# Side-chain replacements in a nanobody designed against ribosomal protein uL29

The target is the large ribosomal subunit protein uL29 from Candidatus Uhrbacteria, or possibly one domain of it. The site is largely helical, with acidic and basic side chains surrounding a few hydrophobic ones. All structures and binding outcomes here come from computer modelling, and none is measured.

Target sequence: MDANTLRTKSREILAQDLKEAQARLKELRFKLSSNQLKDVRELRELKRGIARINTILAQTSKDEAGTSV

Starting nanobody: QVQLVETGGGLVQAGGSLRLSCATSGFLEDASSAGWYRQAPGKERELVASIYGQALRIYADSVKGRFTISRDNAKNTISLEMNSLKPDDTAVYYCNIRYRESPSYGNWGQGTQVTVSS

The two are predicted to dock like this:
């Protein structure tokens, strides 16, 4: 399996992970806005994780676009 | 239907290690997220570590560098390796798994007690 195929699968995994994380983030934000969220630590850490994935996905897109064969 | 069984808790000296395990009767591959939470007496349940999707791992600041979450889809288990334990880690630890088809299926097991003595 070549490097481009592996990078594509990694991006698909990260994109799916992002979708799962964003779904949880929406739930936590709803609980926060309705005063049902008593401990905001998961919300804080999840935001940080989502930002990391977005950064990785943006970097991967730039790397692929910058590669000439 | 889907059951969660936490194991691996116990009494340990400060600086010691424990490994918690969570077995589920559901297919872990179908999980949206899976993780460990803890609750000390008189406190709110709080995140310890969680995996979202396949690989996104999140840790509470208080446990980073000391705890490691892992998942094994083939064995239908998630694990929490706890090193350098401190008395402040004393709590009941709960596994929680959310499935994509039933995202509110966040049943908590009975938990496993972790007690860290100084």
């Amino acid at each position: 399996m070549d490097a481009n195929t592996l990078r594509t699968k990694s991006r698909e995994i990260l994109a799916q992970d992002l979708k799962e994380a964003q779904a949880r983030l929406k739930e936590l934000r709803f609980k926060l806005s309705s005063n049902q969220l008593k401990d905001v630590r998961e919300l804080r850490e999840l935001k940080r994780g989502i930002a990391r994935i977005n950064t990785i996905l943006a970097q991967t897109s730039k790397d692929e676009a910058g590669t000439s064969v | 239907q889907v059951q969660l069984v936490e194991t691996g808790g116990g009494l340990v000296q400060a600086g010691g290690s424990l490994r918690l395990s969570c077995a589920t009767s559901g297919f872990l591959e179908d999980a949206s997220s899976a993780g460990w939470y803890r609750q000390a007496p008189g406190k709110e349940r709080e995140l310890v570590a969680s995996i979202y999707g396949q690989a996104l791992r999140i840790y509470a600041d208080s446990v980073k560098g000391r705890f490691t979450i892992s998942r094994d889809n083939a064995k239908n288990t998630i694990s929490l390796e706890m090193n350098s334990l401190k008395p402040d880690d004393t709590a009941v630890y709960y596994c929680n798994i959310r499935y994509r088809e039933s995202p509110s299926y966040g049943n908590w097991g009975q938990g496993t007690q972790v007690t860290v003595s100084s």

Nanobody residues are numbered sequentially, not by an antibody convention. In the starting model, the CDR2 loop lies against target residues including Asp17, Ala21 and Leu46, while CDR1 and CDR3 reach target Glu20. The framework meets a charged stretch from target Lys38 to Arg48. Each step makes replacements in the binder and is compared with the running best, initially the starting design.

## 1. Positions 32, 53 and 98

With lysine in place of Ser32, asparagine in place of Gly53 and aspartate in place of Arg98, predicted affinity falls sharply. Originally, Ser32 hydrogen-bonds to target Glu20, Gly53 grazes target Asp17 and Glu20, and Arg98 rests against target Arg24 despite their shared charge. The new charges look complementary, yet the variant has no reliable modelled pose. Crowding near Glu20 is one possible cause.

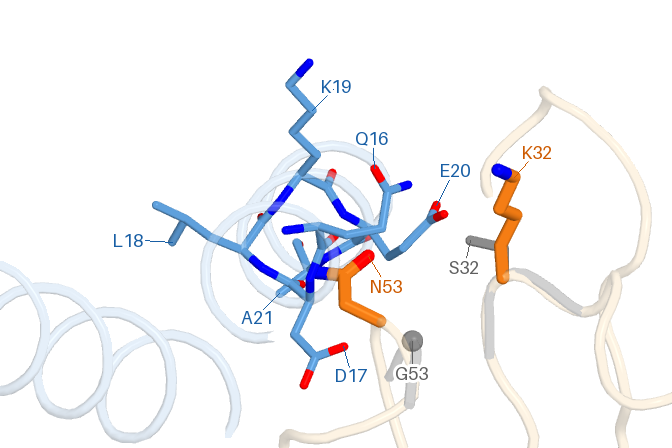
Binder Lys32 and Asn53 overlaid on the earlier pose near target Asp17 and Glu20, with old side chains gray, new ones orange and target residues blue. Each close-up shows one of several predicted models, with close polar atoms joined by dashes; the text follows the consensus of the predictions, so the two can differ.

## 2. Positions 29, 32 and 58

Serine in place of Glu29, isoleucine in place of Ser32 and valine in place of Ile58 are together expected to hurt badly. The placement becomes uncertain, leaving only the old contacts as a guide. Glu29 has no stable partner, but isoleucine cannot supply Ser32's hydroxyl to target Glu20, and valine may fall short of Ile58's packing against target Glu45.

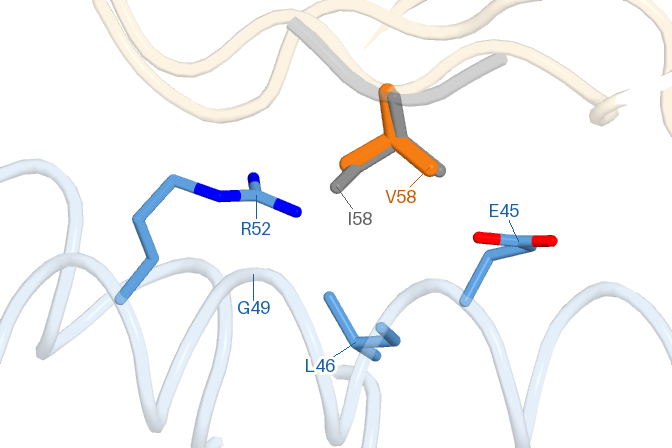
Valine in place of binder Ile58, near target Glu45 and Leu46.

## 3. Positions 56 and 58

A variant with valine in place of Leu56 and asparagine in place of Ile58 is predicted to bind far more weakly. In CDR2, Leu56 lies against target Asp17, Gly49 and Ile53, and Ile58 against target Glu45. No dependable pose emerges, plausibly because shortening one side chain and making the other polar removes hydrophobic cover from the helix.

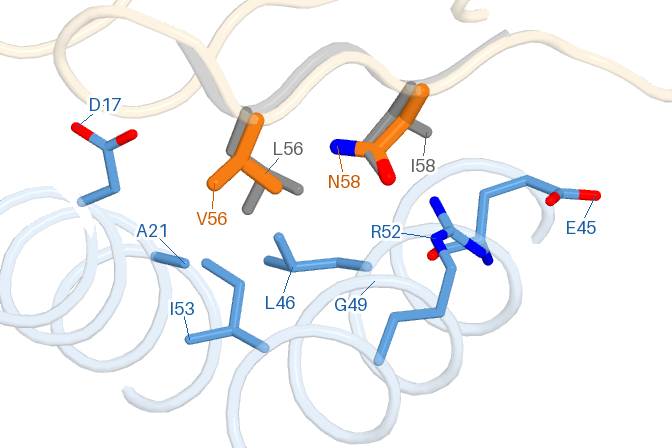
Binder Val56 and Asn58 overlaid on the earlier pose, near target Glu45, Gly49 and Ile53.

## 4. Positions 59 and 100

With asparagine in place of Tyr59 and histidine in place of Arg100, the design underperforms in silico. Tyr59 only brushes target Glu45, whereas Arg100 in CDR3 packs against target Glu20 and forms a salt bridge with it. Histidine is shorter and mostly uncharged, but with two changes and an unresolved pose, the cause stays open.

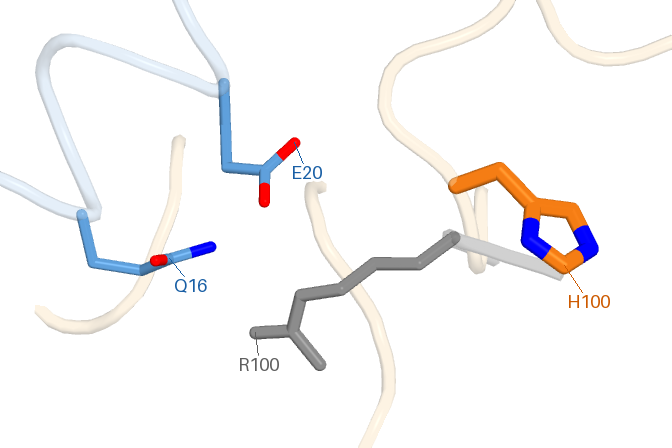
Histidine in place of binder Arg100, near target Gln16 and Glu20.

## 5. Positions 32, 53 and 98

Combining lysine in place of Ser32, tyrosine in place of Gly53 and proline in place of Arg98 makes predicted affinity fall steeply. The model finds no convincing arrangement. Much larger side chains now occupy the Ser32 and Gly53 positions beside target Glu20, while proline gives up the contact with target Arg24 and constrains the CDR3 backbone. Any of these could be responsible.

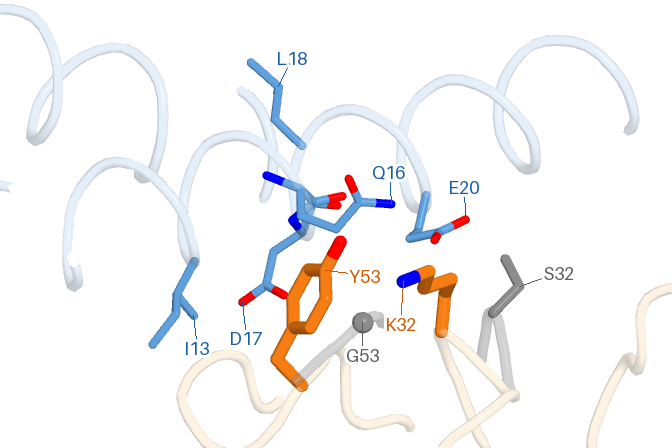
Binder Tyr53 and Lys32 overlaid on the earlier pose, near target Asp17 and Glu20.

## 6. Positions 52 and 58

Leucine in place of Tyr52, together with leucine in place of Ile58, is expected to hurt. Tyr52 lies against target Ala21, Arg24 and Leu46 and hydrogen-bonds to target Glu42. Leucine lacks both its flat ring and its hydroxyl, and at position 58 it shifts the branching next to target Glu45. The pose is too uncertain to show which change matters.

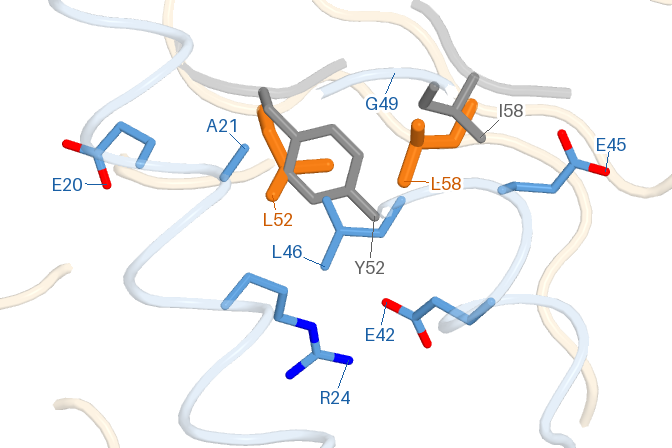
Leucine in place of binder Tyr52 and Ile58, near target Ala21, Arg24, Glu45 and Leu46.

## 7. Positions 52 and 57

With phenylalanine in place of Tyr52 and threonine in place of Arg57, predicted affinity rises. Phe52 loses the hydrogen bond to target Glu42 but keeps the ring's packing and extends it to target Glu20, which suggests that the hydroxyl is dispensable. Arg57 only skims target Arg52, whereas Thr57 makes a backbone hydrogen bond with it and may relieve charge repulsion. Either replacement could supply the gain, and both enter the running best.

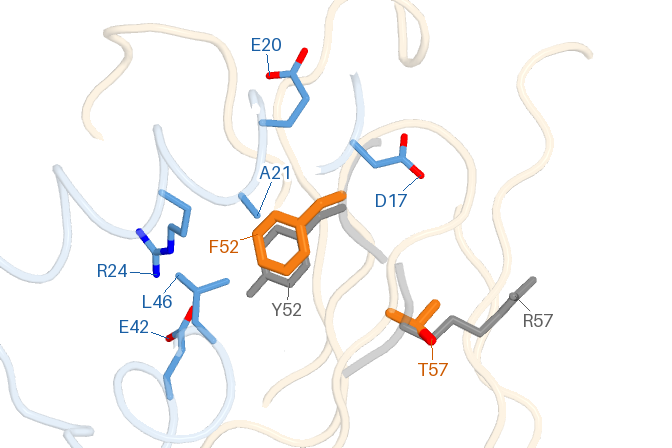
Binder Phe52 and Thr57, with target Glu20, Ala21, Arg24, Glu42 and Leu46.

## 8. Positions 56 and 104

The design with methionine in place of Leu56 and aspartate in place of Ser104 underperforms heavily in silico. In the running best, Leu56 contacts target Asp17 and Ile53, and Ser104 in CDR3 has no lasting partner. The variant cannot be placed reliably, and the old contacts do not explain so large a loss.

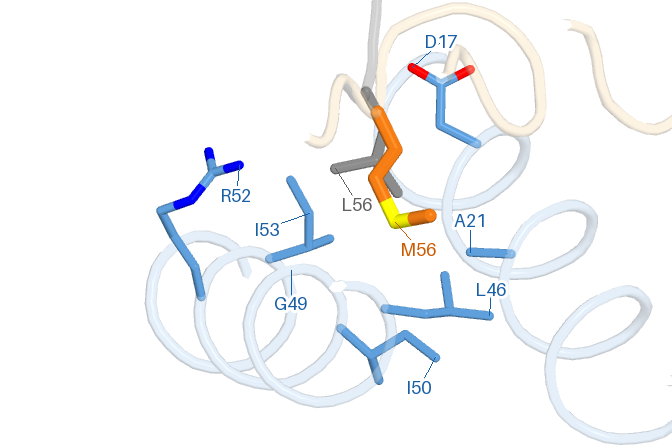
Binder Met56 overlaid on the earlier pose, near target Asp17, Ala21 and Ile53.

## 9. Positions 54, 56 and 104

Threonine in place of Gln54, methionine in place of Leu56 and aspartate in place of Ser104 give a design predicted to bind much more weakly, again with no settled pose. Gln54 packs against target Ile13 and makes a backbone hydrogen bond with target Asp17. Threonine may not reach Ile13, but the other two replacements already produce a large loss without it.

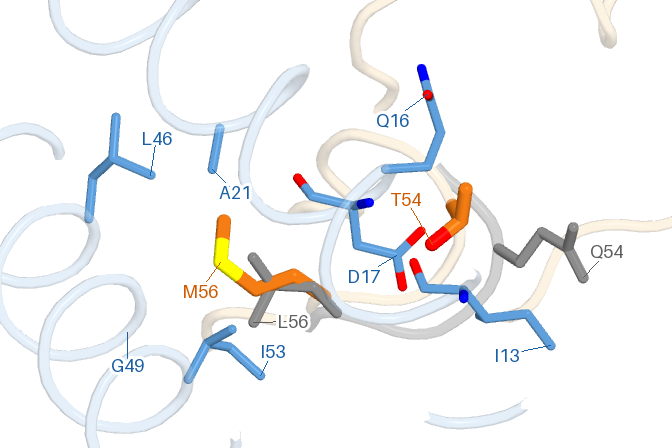
Binder Thr54 and Met56 overlaid on the earlier pose, near target Ile13, Asp17 and Ile53.

## 10. Positions 32 and 104

Predicted affinity falls a long way with leucine in place of Ser32 and histidine in place of Ser104. Of the two serines, only Ser32 has a steady contact, its hydrogen bond to target Glu20. A hydrophobic side chain beside that carboxylate is the likelier problem, although no trustworthy pose confirms it.

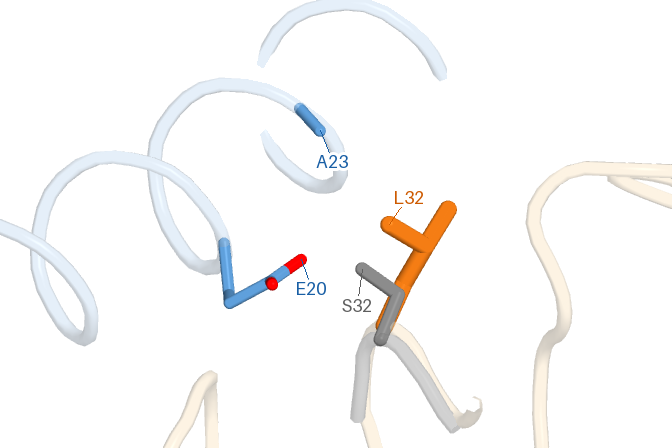
Binder Leu32 overlaid on the earlier pose, near target Glu20 and Ala23.

## 11. Positions 32, 54 and 105

Isoleucine in place of Ser32, serine in place of Gln54 and glutamate in place of Tyr105 are expected to hurt considerably. The binder's position is again ill-defined. Tyr105 has no regular target contact, so the more plausible losses are the hydrogen bond from Ser32 to target Glu20 and the packing of Gln54 against target Ile13.

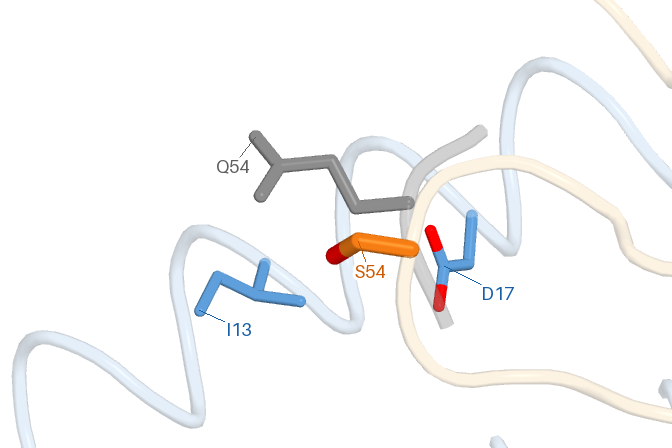
Serine in place of binder Gln54, near target Ile13 and Asp17.

## 12. Positions 55, 56 and 105

With serine in place of Ala55, methionine in place of Leu56 and glutamine in place of Tyr105, the design outperforms the running best in silico. Ser55 keeps the backbone hydrogen bond to target Asp17 and adds one through its hydroxyl. Met56 retains leucine's contacts and also reaches target Ala21, Gly49 and Ile50, as suits a long, flexible side chain between helices. Gln105 stays clear of the target, and Thr57 loses its bond to target Arg52.

All three replacements are carried forward. Met56 also appears in the losses of steps 8 and 9, so its effect seems to depend on the accompanying changes.

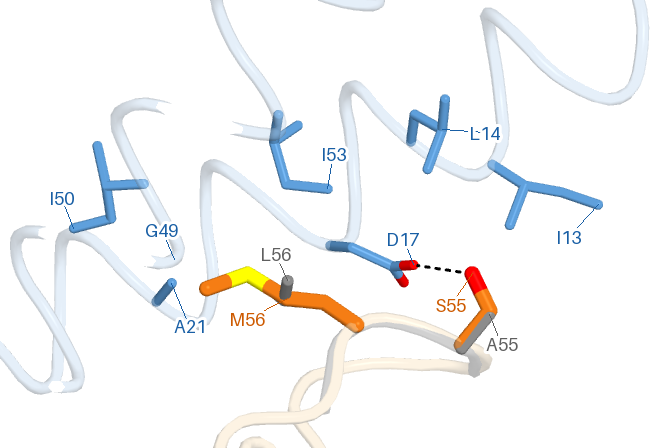
Binder Ser55 and Met56, with target Asp17, Ala21, Gly49, Ile50 and Ile53.

## 13. Positions 34 and 104

Valine in place of Ala34 and aspartate in place of Ser104 leave predicted affinity about level, and neither is kept. Position 34 remains off the interface. Ser104 lightly touches target Glu27, while Asp104 forms a salt bridge with target Lys31 but sits close to Glu27's negative charge. Elsewhere, Thr57 regains its bond to target Arg52 and Arg100 loses its packing against target Glu20. These effects may cancel.

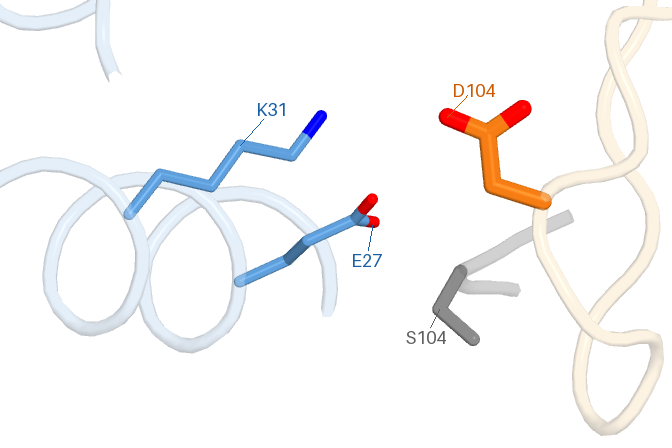
Aspartate in place of binder Ser104, near target Glu27 and Lys31.

## 14. Positions 52 and 53

With serine in place of Phe52 and arginine in place of Gly53, the nanobody is predicted to bind far more weakly. Serine is too small to cover target Glu20, Ala21, Arg24 and Leu46 as the ring does. Arginine could in principle pair with target Asp17 or Glu20, but may not fit where glycine sits. No credible pose is available to test either explanation.

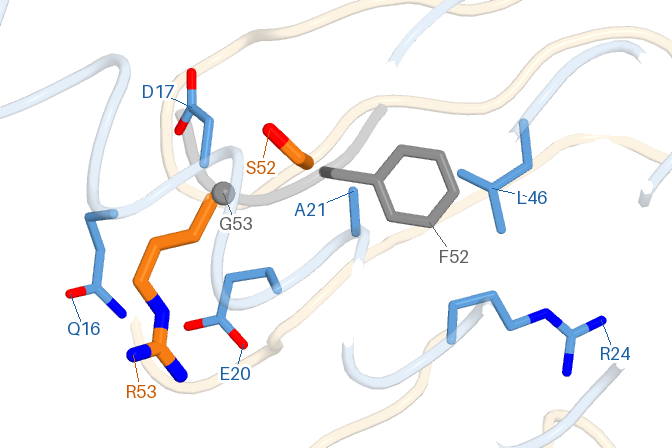
Binder Ser52 and Arg53 overlaid on the earlier pose, near target Asp17, Glu20, Arg24 and Leu46.

## 15. Positions 99 and 106

Leucine in place of Tyr99 and aspartate in place of Gly106 are together expected to help, and both join the running best. Neither original CDR3 residue contacts the target consistently, nor does Leu99, and Asp106 only grazes target Lys31. Weak charge attraction or a change in loop shape may contribute, but the contacts leave the gain largely unexplained.

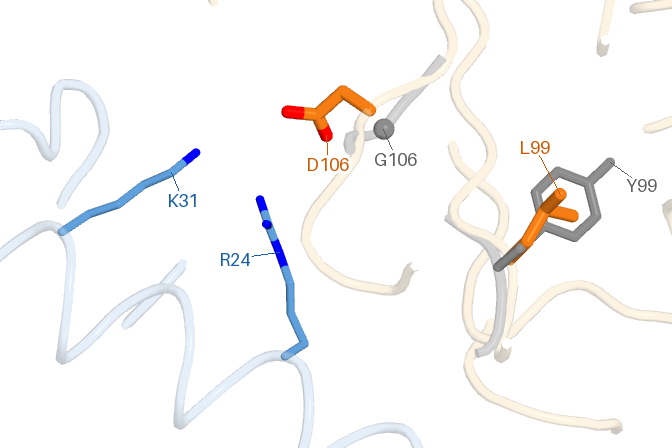
Binder Leu99 and Asp106, with target Arg24 and Lys31.

## 16. Positions 32, 53 and 56

With arginine in place of Ser32, alanine in place of Gly53 and phenylalanine in place of Met56, predicted affinity falls sharply. Arg32 trades serine's hydrogen bond for salt bridges with target Glu20 and Glu27, and Ala53 presses against target Gln16, Asp17 and Glu20. However, Phe56 misses target Ile50, and Arg100 no longer packs against Glu20. The added contacts may reflect crowding more than a better fit.

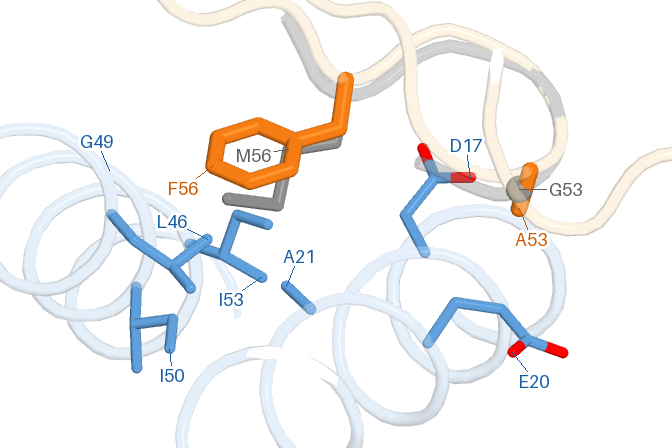
Binder Ala53 and Phe56, with target Asp17, Glu20, Ile50 and Ile53.

## 17. Positions 56 and 106

A variant carrying glutamine in place of Met56 and phenylalanine in place of Asp106 underperforms by a wide margin in silico, and its pose is unresolved. Glutamine is about as long as methionine, but its polar amide probably suits target Ala21, Ile50 and Ile53 poorly. Phenylalanine also removes the negative charge near target Lys31.

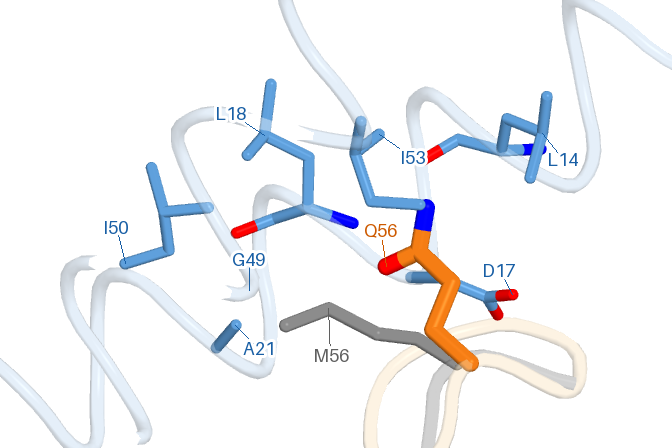
Binder Gln56 overlaid on the earlier pose, near target Ala21, Ile50 and Ile53.

## 18. Positions 55 and 100

Arginine in place of Ser55 and glutamine in place of Arg100 make little difference to predicted affinity, so the running best stands. Arg55 keeps the backbone bond to target Asp17 and exchanges the hydroxyl's bond for packing against target Ile13. Gln100 still lies against target Glu20 without a salt bridge. That bridge appears dispensable here, though the new packing may be compensating.

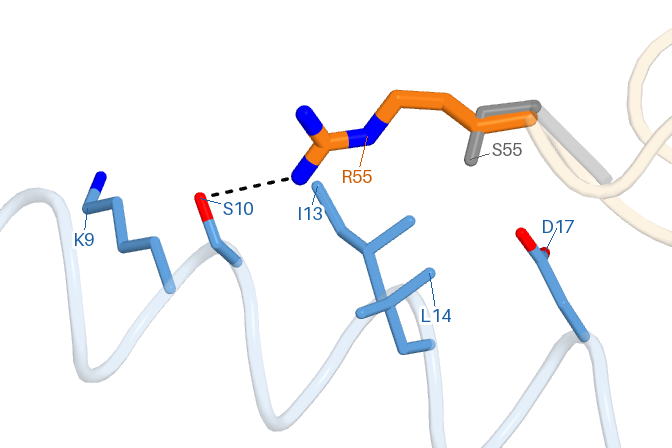
Arginine in place of binder Ser55, near target Ile13 and Asp17.

## 19. Positions 53 and 100

With asparagine in place of both Gly53 and Arg100, the design is predicted to bind much more weakly. Asn53 gains backbone hydrogen bonds with target Asp17 and Glu20, but Asn100 scarcely reaches Glu20. Ser32 loses its hydrogen bond to Glu20, Ser55 its side-chain bond to Asp17, and Phe52 its packing against target Arg24. This pattern suggests that the new bonds come at the cost of displacing neighboring residues.

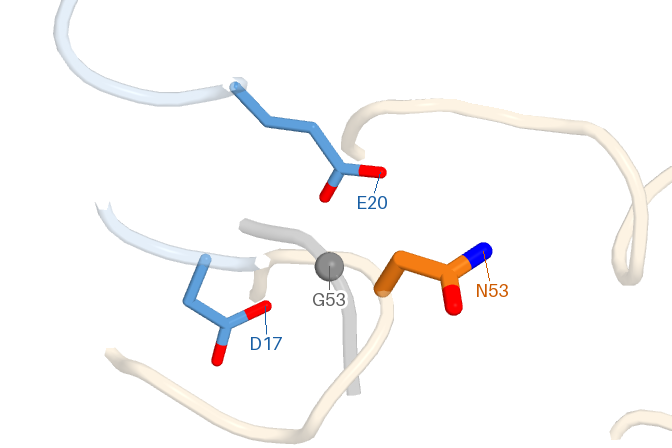
Asparagine in place of binder Gly53, near target Asp17 and Glu20.

## Final design and preferences of the site

The best design overall comes from step 15 and carries Phe52, Ser55, Met56, Thr57, Leu99, Gln105 and Asp106. It is predicted to bind far more tightly than the starting nanobody, and its interface is modelled with confidence.

Final nanobody: QVQLVETGGGLVQAGGSLRLSCATSGFLEDASSAGWYRQAPGKERELVASIFGQSMTIYADSVKGRFTISRDNAKNTISLEMNSLKPDDTAVYYCNIRLRESPSQDNWGQGTQVTVSS

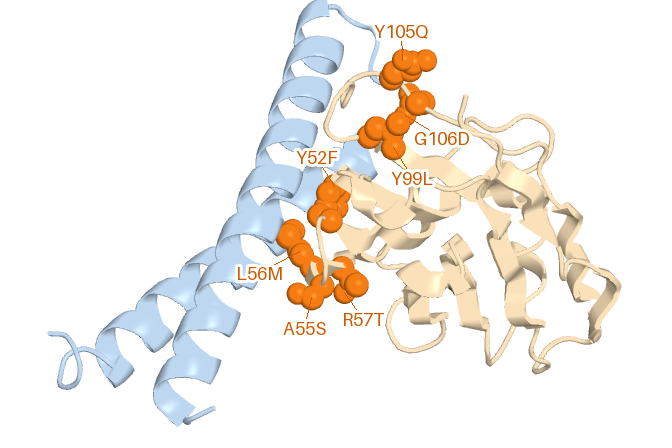
The final complex, with the target pale blue, the binder pale orange and side chains that differ from the start as orange spheres.

Because replacements always come in groups, preferences at single positions are inferences. The predictions favor an interface centered on the binder's CDR2. It has an aromatic ring at position 52 against target Ala21, Arg24 and Leu46, and a flexible hydrophobic side chain at 56 reaching target Ile50 and Ile53. Binder residues 54 to 56 make backbone hydrogen bonds with target Asp17, reinforced by Ser55, although arginine appears tolerated at 55. Binder Gln54 covers target Ile13, and binder Ile58 covers target Glu45 and Leu46.

Near target Glu20, the predictions favor the binder's small Ser32 and Gly53, with a long polar side chain at position 100. The framework contacts are retained but untested: binder Tyr37 and Leu47 meet target Glu42, while binder Glu46, Asp61 and Lys64 pair with charges between target Arg41 and Arg48.

The predictions argue against enlarging binder position 32 or 53, since every such variant suffers a large loss, even when it adds salt bridges or hydrogen bonds. They also disfavor removing the ring at 52, shortening 54, replacing Ile58, or putting a short or polar side chain at 56.